# Designing a minibinder for a ribonuclease P protein

The starting design is a 64-residue minibinder with an acidic N-terminal loop followed by three helices. It has no reliably modelled position on its target, the protein component of ribonuclease P from Gammaproteobacteria.

Target sequence: MTNNDYKYPKTARLLSSKQFKNVFDFSDKKIHQPHLMTFIKKNELKNARLGLAITKKKVPTAVARNNLKRLIREDFRICNKNLGNVDIVFIVKKPIKEISDNELKKQIKVIFNKIMSYKV

Starting binder: DDFDFDFNPEDDDELLDSILKRVGPNSRVGKLIRMYRALKRRGIVSEELFAAILLAYPAALADQ

Modelled complex:
Amino acid sequence: MTNNDYKYPKTARLLSSKQFKNVFDFSDKKIHQPHLMTFIKKNELKNARLGLAITKKKVPTAVARNNLKRLIREDFRICNKNLGNVDIVFIVKKPIKEISDNELKKQIKVIFNKIMSYKV
Amino acid sequence: DDFDFDFNPEDDDELLDSILKRVGPNSRVGKLIRMYRALKRRGIVSEELFAAILLAYPAALADQ
Repeated sequence: MTNNDYKYPKTARLLSSKQFKNVFDFSDKKIHQPHLMTFIKKNELKNARLGLAITKKKVPTAVARNNLKRLIREDFRICNKNLGNVDIVFIVKKPIKEISDNELKKQIKVIFNKIMSYKV
Repeated sequence: DDFDFDFNPEDDDELLDSILKRVGPNSRVGKLIRMYRALKRRGIVSEELFAAILLAYPAALADQ
């Protein structure tokens, strides 16, 4: 097993359809950007959890999907201590094939900044 | 591969029923569930349709 679990451990991940639906159904806040959207729900744990729901329809290539996941997880890791006890689900609401990594990073950063402001 | 969550077609009835109850059978999501289940009864399990259902569901809730 690689060290991947230590960088993004299972305890920081939403892994089941049931967990995702719980966040969708009972979210406390929804944050929109032009191409990305998040659902945020307070949890009863001691850490934030991240779920990623990225479809082939919105992000056709595996390379692009993996790149988007990497960008989101990077900011999640950096912000972790300041996110509070929340479950976070990202979705892609609009196709992203013609936007740059810099634009994706900008939208992701805006979302995480708003999450950190919300947990107060 | 497109999702961080597990896909389990042998244990999805409760989940799909709860979504269907929330959105109604005549909604876009409800029609997707009906299509998924119709194919499943014929032995055709579509992970892409299941994903479409789960991801269209929060979009249906976003405006409520």

All structures and outcomes here are computed, and none is backed by experiment. Each mutant is made from the running best, initially the starting design, and its mutations carry forward only if it is predicted to bind better.

## The binder's N-terminal loop and third helix

F3L shrinks the binder's Phe3, a loop residue with no defined contacts yet. Is binding better or worse?

Prediction: About equal. Leucine keeps the position hydrophobic, and the placement stays uncertain.

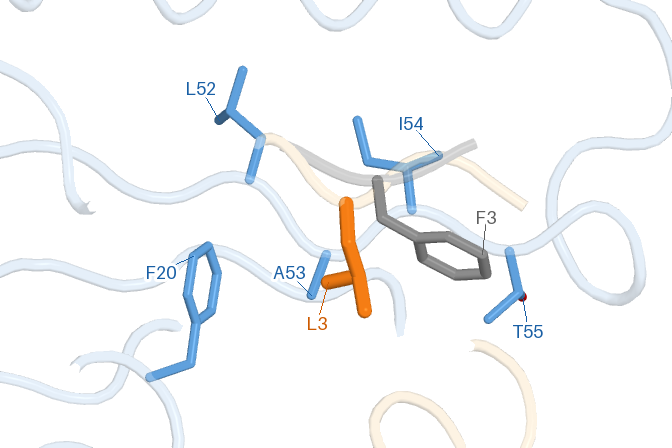
F3L near target Phe20, Ala53 and Ile54, with the old side chain gray, the new one orange and target residues blue. Dashes in these pictures mark polar contacts in a single prediction; the description keeps to bonds found in a majority of the models.

D6E lengthens the binder's Asp6, also without a known partner. Does it weaken binding?

Prediction: Yes. The charge is unchanged, and there is no dependable pose to explain the loss.

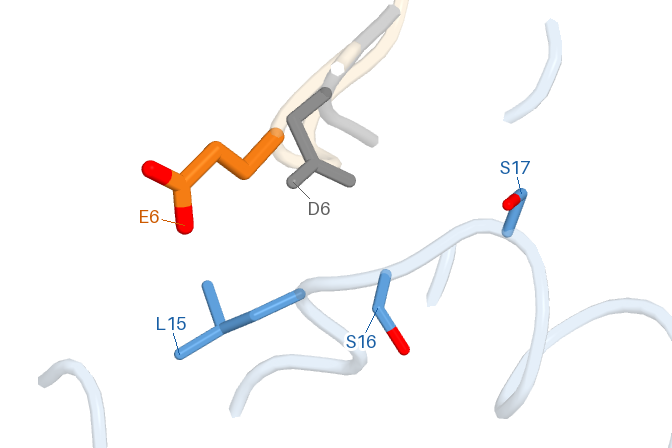
D6E beside target Leu15, Ser16 and Ser17.

L61H puts a polar ring in place of Leu61, in the binder's still unplaced third helix. Is this mutant better, worse or the same?

Prediction: Worse. Again there are no trustworthy contacts to show why.

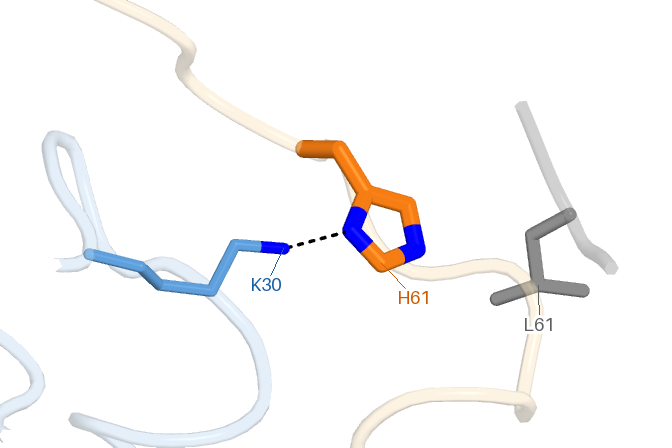
L61H near target Lys30, with the old binder overlaid on the new pose.

F5P and P58G add a proline to the binder's loop and remove one from its third helix. Neither original residue has established contacts. Does the pair help or hurt?

Prediction: It helps, and this mutant becomes the running best. The binder now has a defined pose, with Pro5 against target Ser16 and Gly58 grazing Phe24, Phe39 and Ile91. Proline may stiffen the loop, and glycine may let the helix sit closer, but their effects cannot be separated.

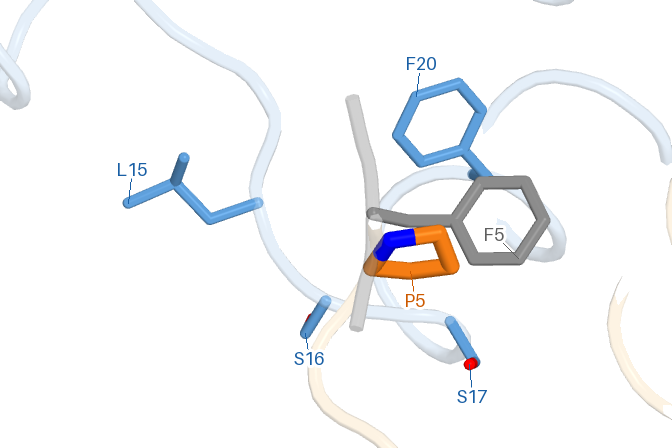
F5P beside target Leu15, Ser16, Ser17 and Phe20.

## Around the target's Lys21, Phe24 and Phe39

L61F and Q64F add aromatic rings near the binder's C-terminus. Leu61 rests on target Phe24 and Phe39 and makes a backbone hydrogen bond to Lys30, which Gln64 only brushes. Is binding weakened?

Prediction: Yes, greatly. The pose becomes uncertain, perhaps because one or both rings crowd this edge.

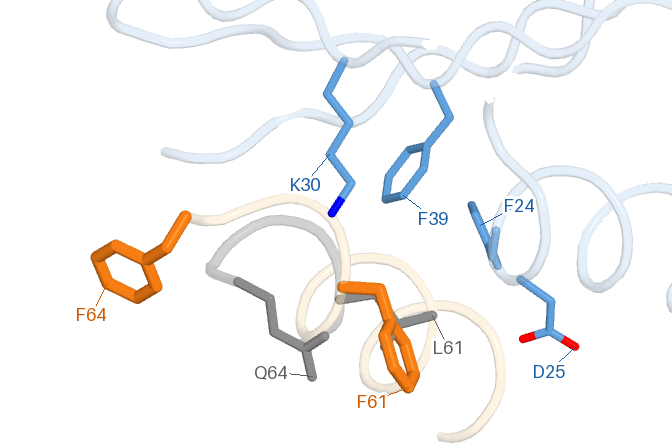
L61F and Q64F overlaid on the earlier pose, near target Phe24, Lys30 and Phe39.

F3I and Y57G remove two binder rings. Phe3 lies against target Phe20 and Ala53, while Tyr57, in the third helix, contacts Lys21, Phe24 and Asp25 and hydrogen-bonds to Asp25. How does this mutant compare?

Prediction: Far worse, with no reliable placement. Both mutations give up packing surface, and glycine may also loosen the helix.

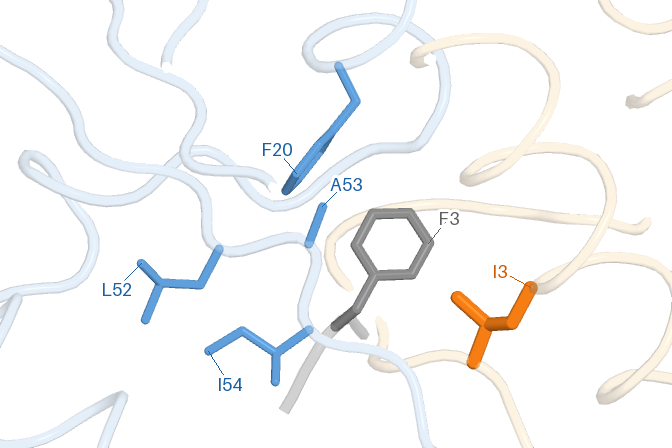
F3I overlaid on the earlier pose, near target Phe20, Ala53 and Ile54.

D6I replaces the binder's Asp6, whose backbone hydrogen-bonds to target Leu15 and Ser17. Is binding better or worse?

Prediction: Neither; it looks about equal. Ile6 loses the Ser17 bond but keeps the backbone pairing with Leu15, which suggests that the main chain matters more here than the charge.

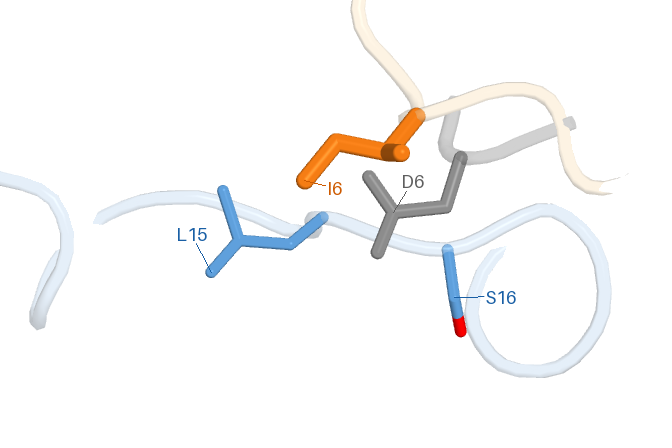
D6I beside target Leu15 and Ser16.

Y57F removes the hydroxyl from binder Tyr57, the partner of target Asp25, and L61I reshapes the side chain lying on target Phe24 and Phe39. Do they weaken binding?

Prediction: Yes, severely, and the binder no longer settles in place. The missing hydrogen bond could be responsible, as could isoleucine's poorer fit in a helix.

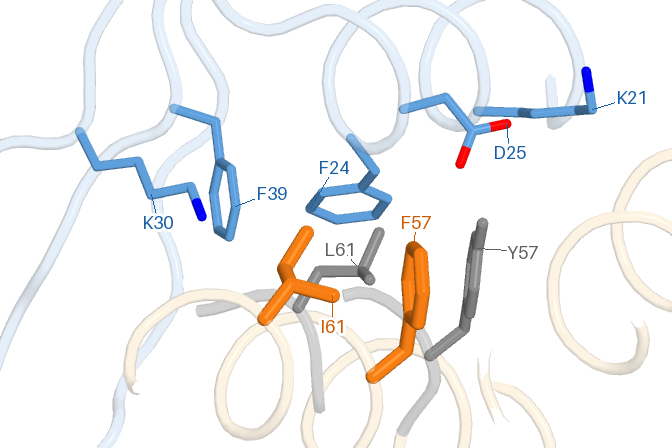
L61I and Y57F near target Lys21, Phe24, Asp25 and Phe39.

I19A trims Ile19, which touches target Lys21 from the binder's first helix. L54E puts a charge at third-helix Leu54, which sits against target Ser17, Lys21 and Phe24. Better, worse or the same?

Prediction: Much worse, with no dependable pose. Burying a carboxylate beside Phe24 is probably costly, though the shortened residue 19 may contribute.

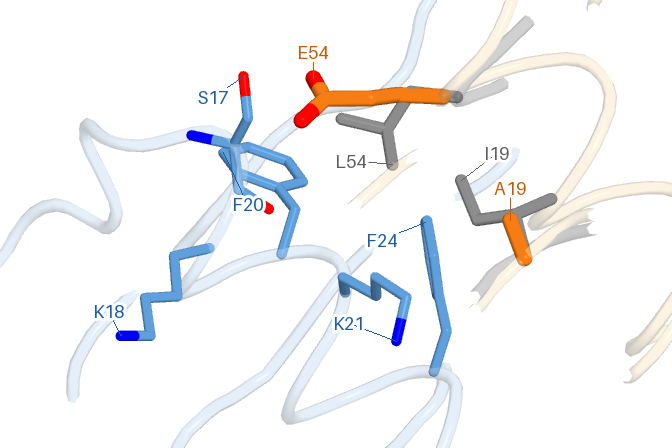
L54E and I19A overlaid on the earlier pose, near target Ser17, Lys21 and Phe24.

Y57V substitutes a small, branched side chain for the binder tyrosine that spans target Lys21, Phe24 and Asp25. Does binding improve or decline?

Prediction: It declines sharply, and the placement becomes unreliable. This mutation stands alone, so Tyr57 itself matters, probably for both its ring and its hydroxyl.

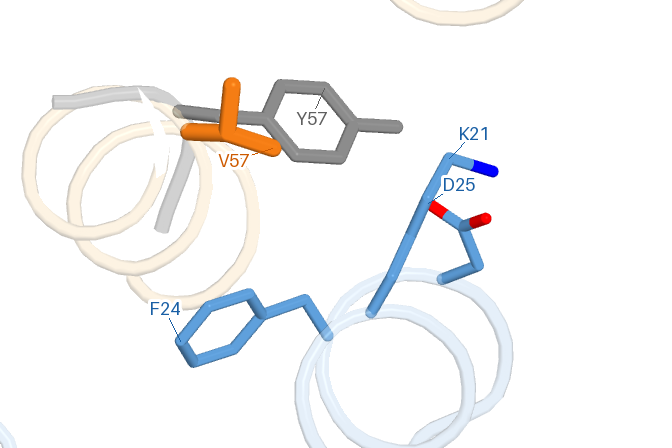
Y57V overlaid on the earlier pose, near target Lys21, Phe24 and Asp25.

Y57R offers target Asp25 a positive charge in place of the tyrosine's hydrogen bond. A62V enlarges binder Ala62, which lies on Met37 and Phe39 in the target's sheet. Is binding weakened?

Prediction: Yes, by a wide margin, leaving no clear pose. Arginine may be a poor substitute for the ring, and valine may be too bulky against the sheet.

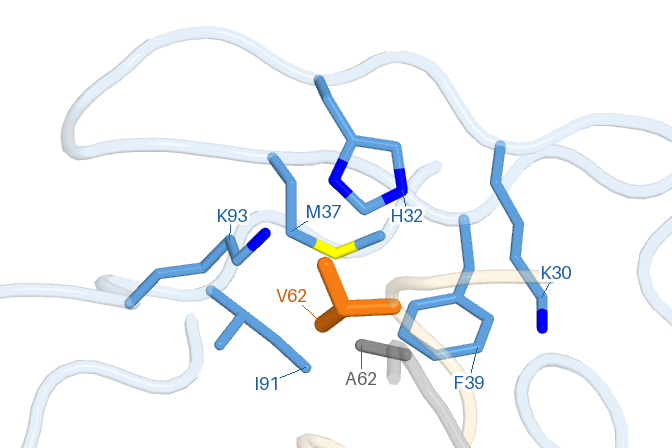
A62V overlaid on the earlier pose, near target His32, Met37 and Phe39.

D4I and S18Y enlarge two polar binder residues. Asp4, in the loop, skims target Leu15, and Ser18, in the first helix, hydrogen-bonds to target Lys21. How does this mutant fare?

Prediction: Far worse, and its position is uncertain. Losing an acid near a basic target could hurt, as could displacing the serine's hydrogen bond.

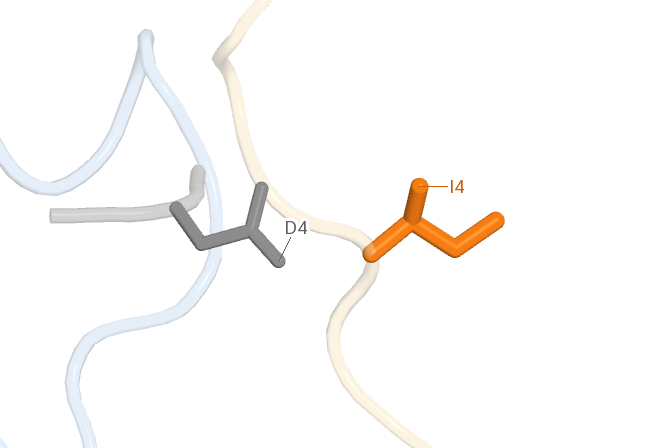
D4I overlaid on the earlier pose, with no target residue close enough to draw.

## The binder's first and third helices

I19V shortens the binder residue touching target Lys21, and A59L enlarges third-helix Ala59, which has no lasting target contact. Is binding better or worse?

Prediction: Far better, and both mutations join the running best. Val19 still meets Lys21, while Leu59 reaches target Ile91. Binder Phe7 and Asn8 now engage target Leu15, and binder Asp12 forms a salt bridge with Lys18, although binder Asp2 loses its bridge to Arg65. The added hydrophobic contact at Ile91 is a plausible cause, but neither mutation is tested alone.

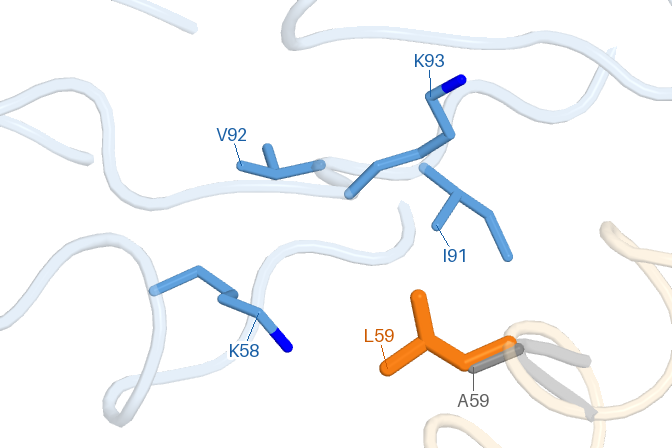
A59L near target Ile91, Val92 and Lys93.

L55K puts a charge at the binder's Leu55, which leans on target Ala53 and Thr55. Does it weaken binding?

Prediction: Yes, greatly. Lysine touches the same residues, but the binder's loop rearranges, gaining some contacts while losing those of Phe7 and the bridge from Asp4 to target Arg73. A positive charge probably suits this largely nonpolar spot poorly, especially with target lysines nearby.

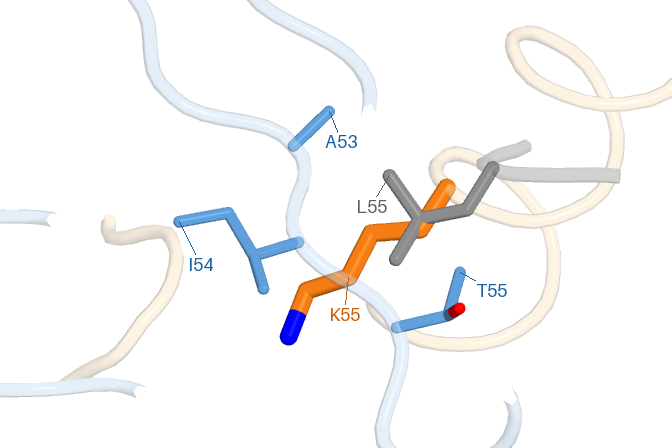
L55K beside target Ala53, Ile54 and Thr55.

V19L lengthens the binder residue at target Lys21, and Q64Y replaces Gln64, which now makes a backbone hydrogen bond to target Lys30. Better, worse or the same?

Prediction: Much worse. Leu19 retains its contact, but Tyr64 has no steady partner. Losing the Lys30 bond may contribute, and new contacts elsewhere, including binder Leu59 on target Lys93, do not compensate.

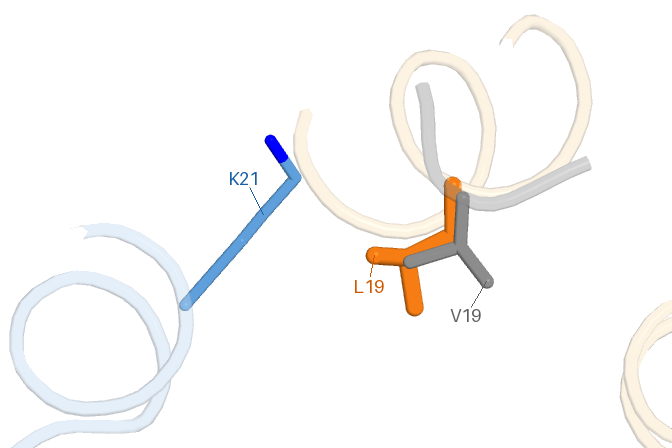
V19L beside target Lys21.

D12S removes the binder's salt bridge to target Lys18, and L61W enlarges the leucine on target Phe24 and Phe39. Do they help or hurt?

Prediction: They hurt considerably. Ser12 makes no lasting contact, and Trp61 keeps Phe39 and the backbone bond to Lys30 but loses Phe24. Either loss could matter.

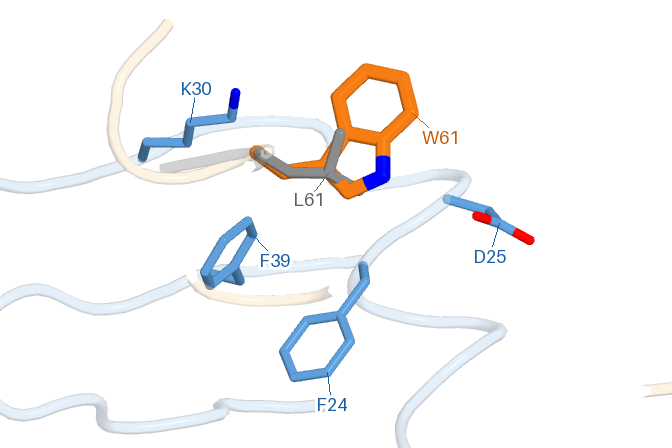
L61W near target Phe24, Asp25, Lys30 and Phe39.

L61R places a long, charged side chain at that same binder leucine, on target Phe24 and Phe39. Does it weaken binding?

Prediction: No, it strengthens it, and this mutant becomes the running best. Arg61 keeps both aromatic contacts and the Lys30 bond, and adds hydrogen bonds to the backbone of target Phe24 and Asp25. Its stem probably packs much as leucine does, while its tip reaches carbonyl oxygens. The binder's loop also shifts, pairing Phe3 with target Ile54 and Asp6 with Leu15, while giving up the Phe7 contacts and the Arg73 bridge.

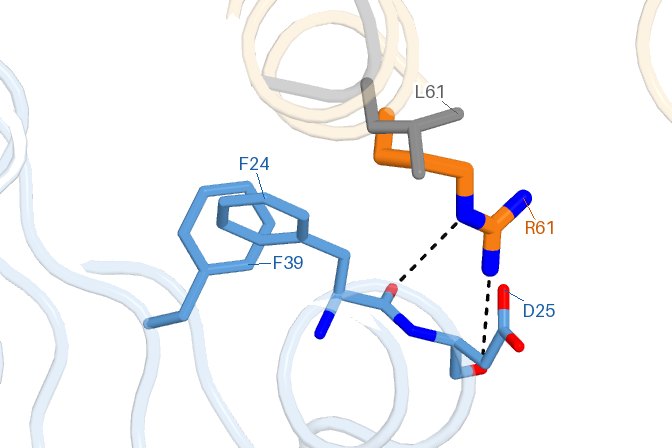
L61R beside target Phe24, Asp25 and Phe39.

## What this target wants

The best design overall carries F5P, I19V, P58G, A59L and L61R. It has a confidently modelled interface and is predicted to bind far better than the starting design.

Final binder: DDFDPDFNPEDDDELLDSVLKRVGPNSRVGKLIRMYRALKRRGIVSEELFAAILLAYGLARADQ

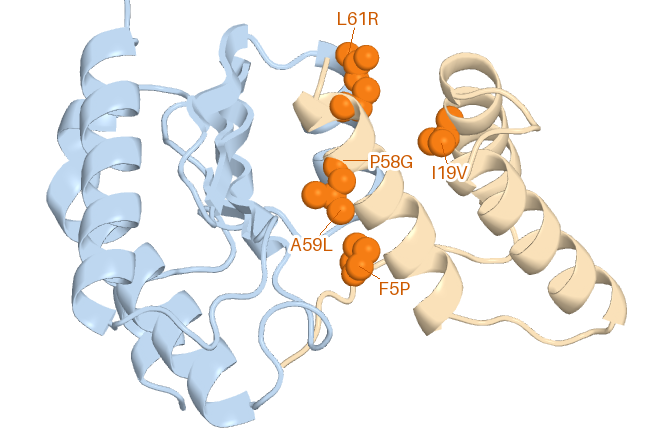
The final complex, with the target pale blue, the binder pale orange and the mutated side chains as orange spheres.

The predictions favor a binder whose third helix covers the target's Phe24, Phe39 and Ile91. The clearest preferences, from single mutations, are tyrosine at binder position 57 for Phe24 and Asp25, leucine over lysine at 55, and arginine at 61, where it both packs and hydrogen-bonds. Paired mutations give weaker support to leucine at 54 and 59 and small residues at 58 and 62.

Elsewhere, the favored binder has Ser18 and Val19 at target Lys21, Gln64 at target Lys30, and a loop with Phe3 and Pro5 that lies along the target and pairs with its backbone. Position 6 tolerates isoleucine.

The predictions argue against replacing Tyr57 or putting a positive charge at 55. With less certainty, they also discourage an acid at 54 and rings at 61 or 64.